Student: The target is a YwbE family protein: MDKRSDTRANGTRRDAIRPGCIVDIVLKEDQRSGKVTRGIVQDLLTNSATHPHGIKVRLRDGRVGRVACVIGTEESSGTGH

The starting nanobody, numbered sequentially, is: QVQLVESGGGVVQPGRSLRLSCAASGSISSIHNMGWYRQAPGKQRELVASIVVSDGRTNYADSVKGRFTISRDNSKNTMYLQMNSLKPEDTAVYYCYADVFLYRNGKPVGARQYWGQGTQVTVSS

Backbone model:
């Protein structure tokens, strides 16, 4: 069965997002334009399992926004701290 | 692969300064951001500062804002942490880290984090 997910990888479900994954987020200043900023998730700031406008996250560079799209979730072993 | 080597730690009196260095080698062109964490005895590890390679955006923990400055040189091989007005609560092992994007077939699929071995900073009167 081909399980290539597209809409389930959008940013509305908390369980699709982990610290360390690559995401595109929409910053508050970019909400009208819909411009995305790519980064690596540091923290998930939305506690609910879903959010219609995307799970809010903080990137490792300090920027905060709502996840539009999950880009990559692969981790290599040995990156724990 | 990325290798990180910290230097510049030491013992200093309160109010003095230190400059930490983190030399990066290996596949350094794929680094997305770099930064410093610290861990004091009995405390959780905390982010101190980070810098995004592509645009130079910095982020600082509230406890170090105005005292510490993160930078990279133009070669992008070495990152620095200038630590001014040091306080006893800055005593910790400081770890350099780098986040790199992993690619498969030209597409980003994930990120990997690399760490240095740590350098001790001790601030005592």
């Amino acid at each position: 069965m081909d399980k290539r997910s597209d809409t389930r990888a959008n940013g509305t479900r908390r369980d699709a997002i982990r610290p360390g994954c690559i995401v595109d987020i929409v910053l508050k200043e970019d909400q009208r334009s819909g411009k995305v900023t790519r980064g690596i998730v540091q923290d998930l700031l939305t506690n609910s399992a879903t959010h219609p406008h995307g799970i809010k996250v903080r990137l490792r560079d300090g920027r905060v926004g709502r996840v539009a799209c999950v880009i990559g979730t692969e981790e290599s072993s040995g990156t724990g701290h | 692969q990325v290798q990180l080597v910290e230097s510049g730690g030491g013992v200093v009196q309160p109010g003095r300064s230190l400059r930490l260095s983190c030399a990066a080698s290996g596949s350094i062109s794929s680094i997305h951001n770099m930064g410093w964490y610290r861990q004091a005895p009995g405390k959780q590890r905390e982010l101190v500062a980070s810098i995004v390679v592509s645009d130079g955006r910095t982020n600082y923990a509230d406890s170090v804002k105005g005292r510490f400055t993160i930078s990279r040189d133009n070669s992008k091989n070495t990152m620095y942490l200038q630590m001014n007005s040091l306080k006893p609560e800055d005593t910790a092992v400081y770890y350099c880290y780098a986040d790199v994007f992993l690619y498969r077939n030209g597409k980003p699929v994930g990120a990997r984090q690399y760490w240095g071995q740590g350098t001790q900073v001790t601030v005592s009167s």

Tutor: Every structure and binding effect here comes from a prediction model, so each is presumably a reasonable guess, but none is a measurement.

Student: The first step is Q113R, in the binder's CDR3. What happens?

Tutor: Computed binding goes up, and this becomes the running best. Q113 only grazes the target's R60 and T79, whereas arginine packs against R60. That may help, but it also brings like charges together, so the contacts don't fully explain the gain.

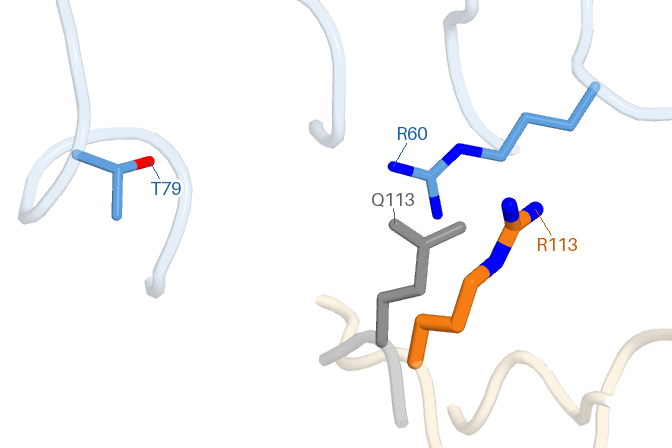
Q113R beside the target's R60 and T79, with the old side chain gray, the new one orange and target residues blue. Each close-up shows one of several predicted models, with close polar atoms joined by dashes; the description keeps to bonds found in a majority of the models.

Student: What about P108V, in the same loop?

Tutor: It is predicted to bind far more weakly. Proline rests on the target's I71, and valine touches both I71 and I22. Since extra contact doesn't explain a loss, I suspect proline's rigid ring helps shape the loop.

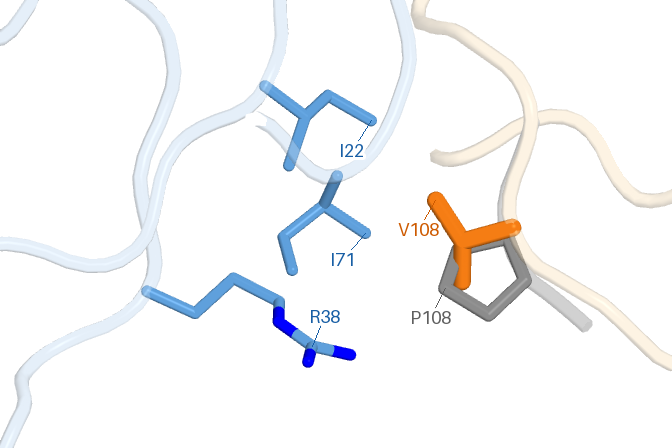
P108V with the target's I22, R38 and I71.

Student: And F101Y, also in CDR3?

Tutor: Computed binding goes down. F101 lies against the target's I22, R38 and I40. Tyrosine loses R38, although the binder's L102 picks up the target's E75. The added hydroxyl may sit poorly on this largely greasy patch.

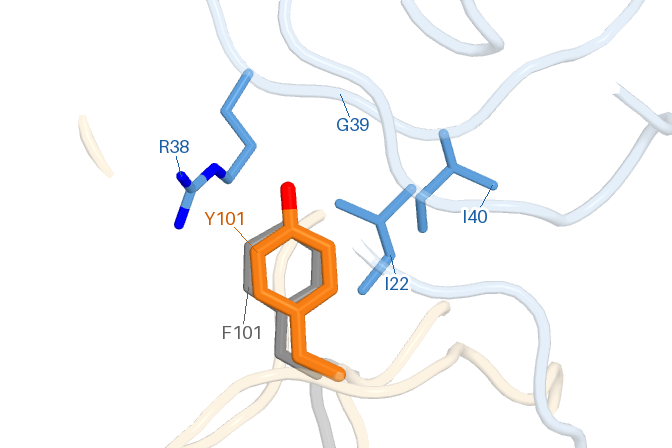
F101Y among the target's I22, R38, G39 and I40.

Student: How does D55S in CDR2 do alongside R112M in CDR3?

Tutor: The pair is predicted to bind more weakly. D55 forms a salt bridge with the target's R63, while serine finds no lasting partner. Methionine reaches the target's S76, where R112 has no stable contact. The lost bridge is a plausible cause, though this step can't separate the edits.

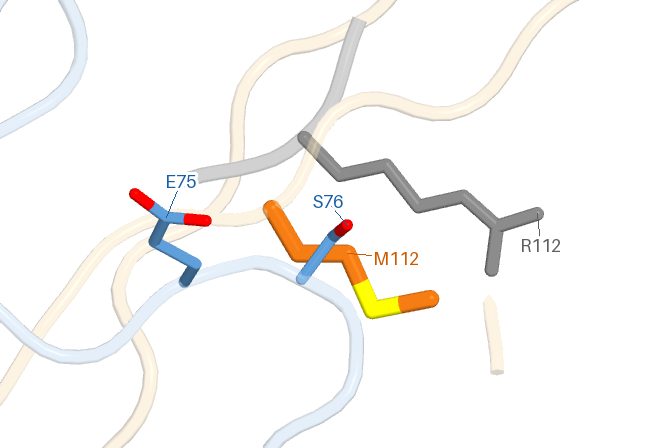
R112M near the target's E75 and S76.

Student: Next come L102F and A111V, both in CDR3.

Tutor: Computed binding goes up, and both join Q113R in the running best. L102 just brushes the target's E75, whereas phenylalanine packs on E74 and S76. Valine keeps alanine's contact with the target's I40 and adds I22. The binder's R112 also gains S76, while its P108 eases away from I71. Larger nonpolar side chains probably fill the interface better, but neither edit can be credited alone.

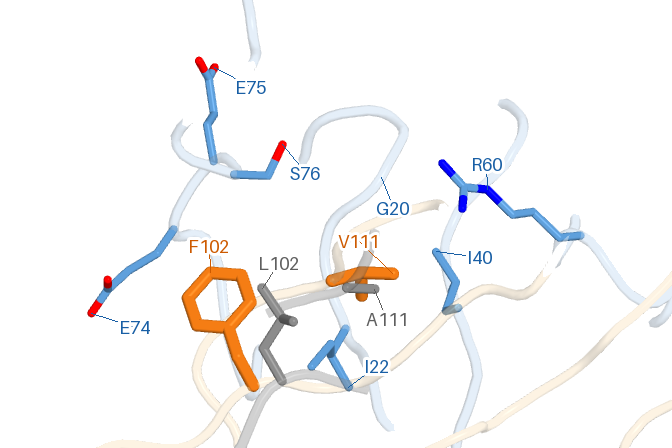
A111V and L102F with the target's G20, I22, I40, R60, E74, E75 and S76.

Student: What does V52R in CDR2 do together with V111S?

Tutor: Computed binding goes down sharply. V52 packs on the target's D61. Arginine adds a salt bridge there and a hydrogen bond to R38's backbone, but sits near the target's positive R63. Serine keeps I40 and bonds to the backbone of the target's G20, yet gives up I22. Repulsion or lost nonpolar packing could outweigh the new bonds.

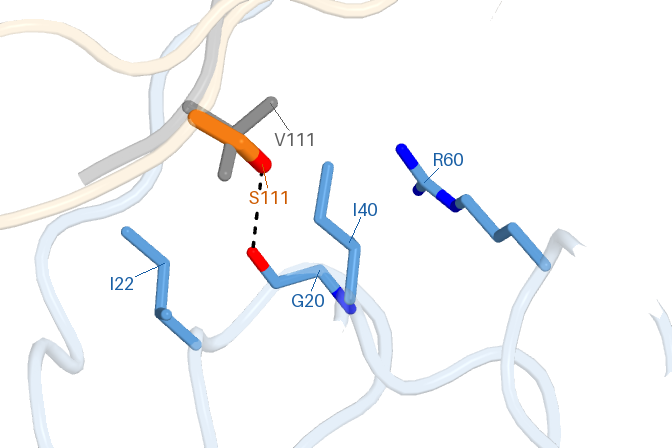
V111S with the target's G20, I22, I40 and R60.

Student: Suppose the edit is F101T.

Tutor: The design is predicted to bind much more weakly, with no reliable placement on the target. Small, polar threonine presumably can't replace a ring spanning the target's I22, R38 and I40.

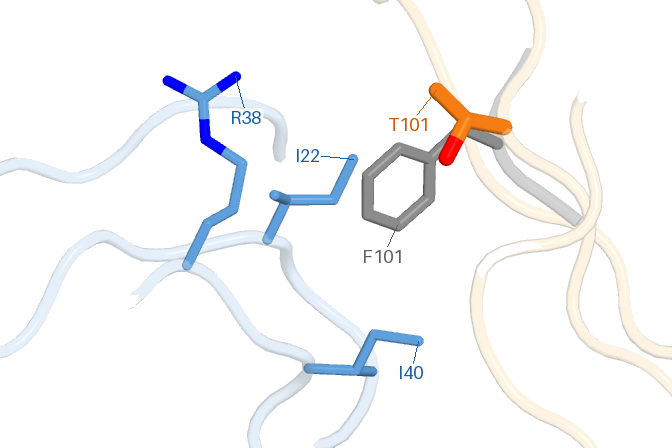
F101T laid onto the earlier design's pose, with the target's I22, R38 and I40.

Student: And F101L?

Tutor: Computed binding goes down a long way. Leucine holds the target's I22 but loses R38 and I40, while the binder's F102 gains E75. Being hydrophobic seems insufficient here without the ring's breadth.

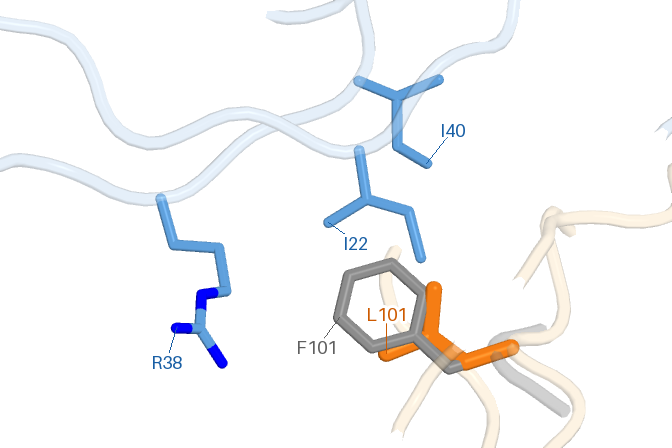
F101L with the target's I22, R38 and I40.

Student: How about F102Y with P108S?

Tutor: They are predicted to bind far more weakly, and the complex is too uncertain to read new contacts from. Beforehand, F102 packs on the target's E74 and S76, and P108 only skims its surface around I71. Losing proline may again loosen the loop, but the tyrosine could contribute too.

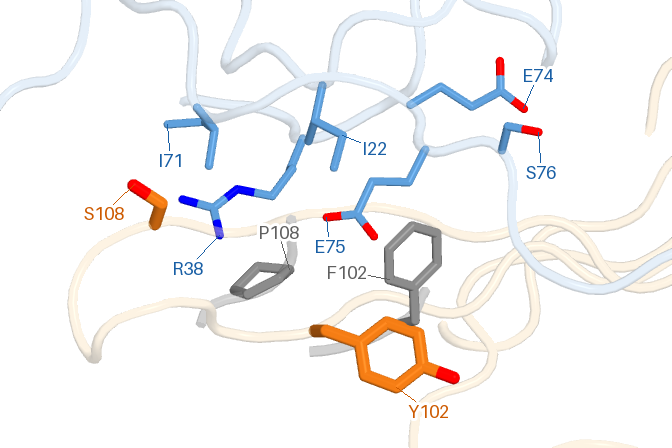
F102Y and P108S with the target's I22, R38, I71, E74, E75 and S76.

Student: What comes of D55N alone?

Tutor: Computed binding goes down. Asparagine is about aspartate's size but neutral, and the salt bridge to the target's R63 fades to a glancing touch. That suggests the charge itself matters, as D55S hinted.

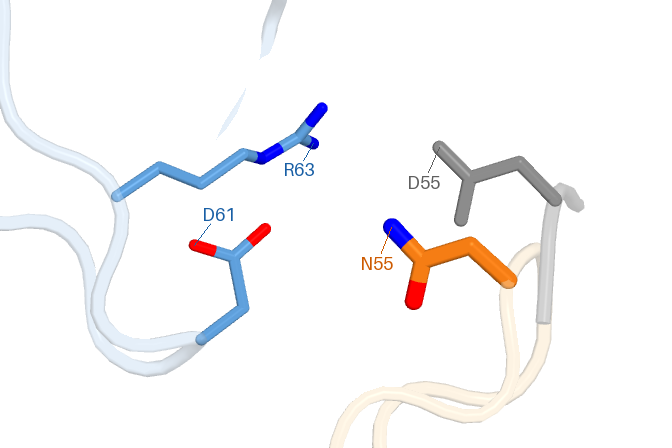
D55N near the target's D61 and R63.

Student: Now take D99W and F102R in CDR3.

Tutor: Computed binding goes down steeply, and the pose shifts. D99 packs on the target's I40 and forms a salt bridge with R60. Tryptophan spreads over G39, I40, R60 and D61 but can't pair charges. Arginine trades F102's packing for a salt bridge with the target's E75. Elsewhere, the binder's H32 moves from I40 to R38 and its N33 bonds to D61, while its V52 leaves D61 and its D55 loses R63. The new contacts apparently don't repay that disruption.

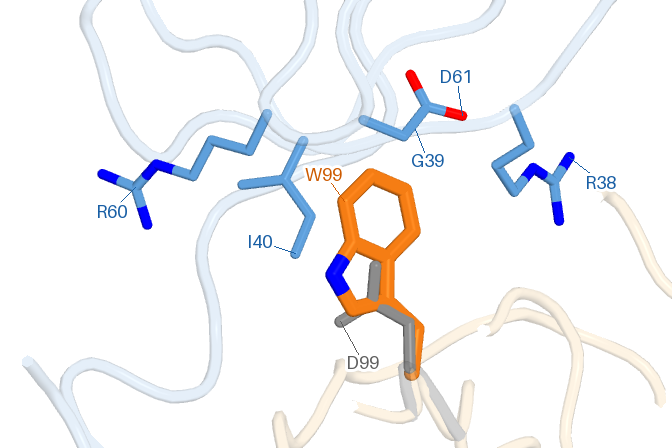
D99W with the target's R38, G39, I40, R60 and D61, the old binder laid onto the new pose.

Student: What if P108V comes with its CDR3 neighbor G110S?

Tutor: That design is predicted to bind much more weakly. Both original residues touch the target only lightly. Valine now packs on the target's I71, serine hydrogen-bonds to E75, and the binder's V111 gains backbone bonds to T73 and E75. However, the binder's F102 loses E74 and S76, and its R104 loses a salt bridge to E74. The earlier P108V result suggests that edit could be enough to explain the drop.

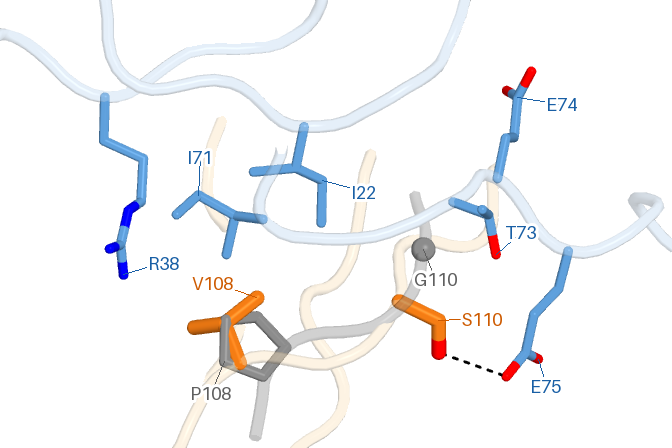
P108V and G110S with the target's I22, R38, I71, T73, E74 and E75.

Student: And D99Y by itself?

Tutor: Computed binding goes down heavily, and no dependable pose emerges. Like tryptophan, tyrosine replaces the acid that pairs with the target's R60 with a bulky ring. Lost charge, crowding or both may be responsible.

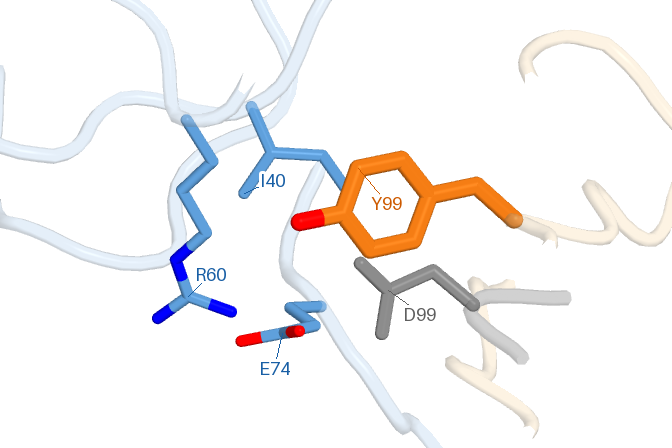
D99Y with the target's I40, R60 and E74.

Student: How does F101I fare?

Tutor: It is predicted to bind far more weakly, without a trustworthy pose. Branched isoleucine probably can't cover the target's I22, R38 and I40 as a flat ring does.

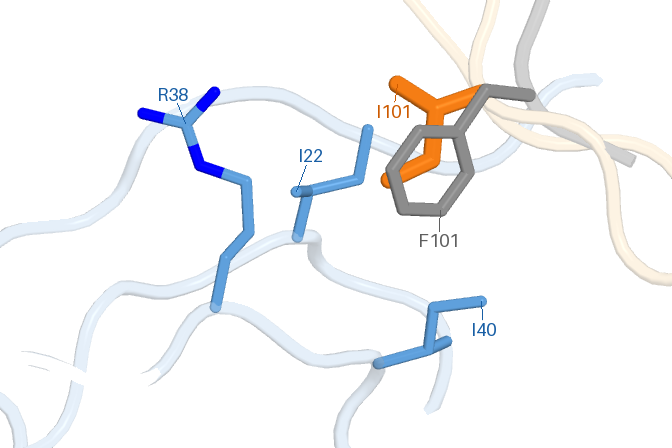
F101I with the target's I22, R38 and I40.

Student: What about D55P plus G110N?

Tutor: Computed binding goes down greatly, leaving the pose uncertain. Proline removes the charge facing the target's R63 and constrains CDR2. Asparagine adds bulk where glycine just skirts the target's I22, G72 and E74. Either could hurt.

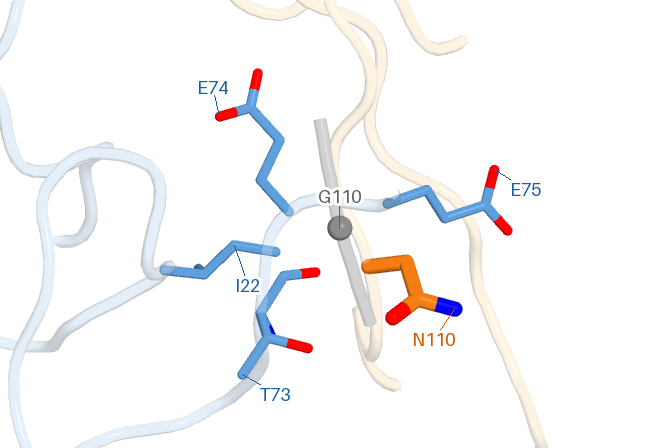
G110N with the target's I22, T73, E74 and E75.

Student: Then there is N33L in CDR1, with R57Y in CDR2.

Tutor: This is predicted to bind more tightly, and both edits enter the running best. N33 hardly reaches the target's I40, whereas leucine packs on R60 and D61. Tyrosine keeps R57's packing on the target's D61 and R63 without placing a positive charge beside R63. Added packing and relieved repulsion may both help.

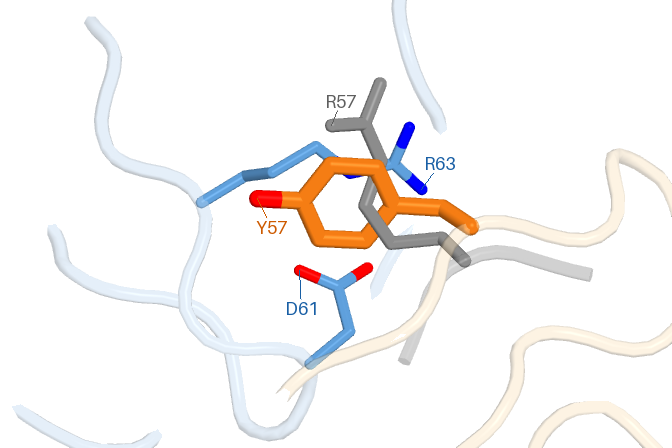
R57Y against the target's D61 and R63.

Student: And V52T with G110S?

Tutor: Computed binding is essentially unchanged, so neither is kept. Threonine swaps valine's packing on the target's D61 for a hydrogen bond, and serine packs on E74, which glycine only brushes. The binder's V111 gains a backbone hydrogen bond to S76 but loses I22, its F102 loses E74, and its R112 loses S76. Gains and losses seem to cancel.

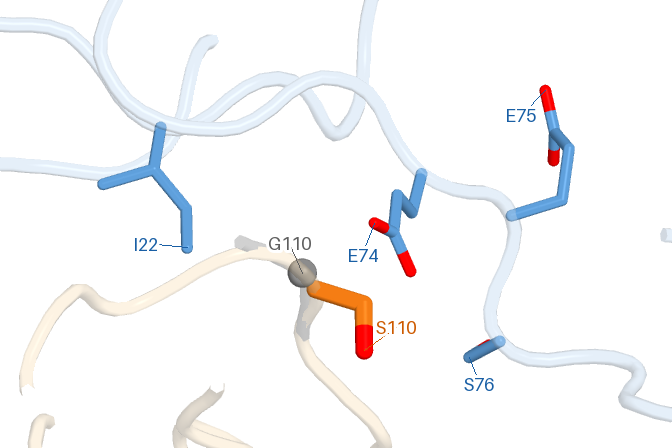
G110S with the target's I22, E74, E75 and S76.

Student: Which design comes out best overall?

Tutor: The one carrying N33L, R57Y, L102F, A111V and Q113R. It has a confidently modelled interface and is predicted to bind far more tightly than the start.

Its sequence is: QVQLVESGGGVVQPGRSLRLSCAASGSISSIHLMGWYRQAPGKQRELVASIVVSDGYTNYADSVKGRFTISRDNSKNTMYLQMNSLKPEDTAVYYCYADVFFYRNGKPVGVRRYWGQGTQVTVSS

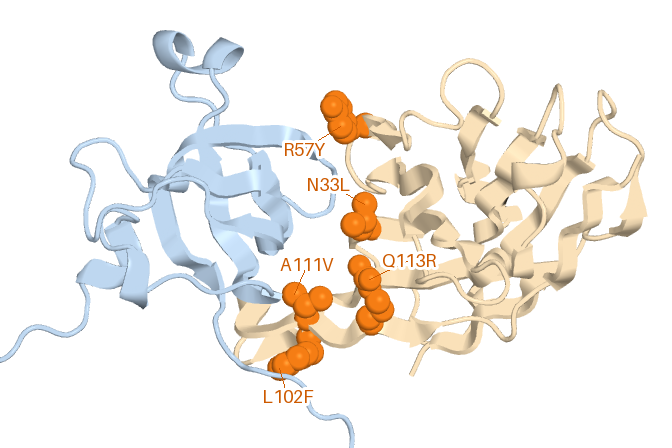
The final complex, with the target pale blue, the binder pale orange and side chains that differ from the start as orange spheres.

Student: So what does this target want from a binder?

Tutor: The predictions favor nonpolar cover for its I22 and I40, from the binder's F101 and V111, and acids at binder positions 99 and 55 to pair with its R60 and R63. Uncharged L33 and Y57 suit the surface around the target's D61, though they are only seen together. Along the target's T73 to S76 stretch, the modelled binder uses F102 for packing, V109 for backbone hydrogen bonds and R104 for a salt bridge. Arginine is favored at binder position 113, for unclear reasons.

The predictions argue against replacing the binder's F101, even with tyrosine, giving up P108, neutralizing D55 or putting a large ring at 99. They also warn against trading established packing for new polar bonds, which at best breaks even here.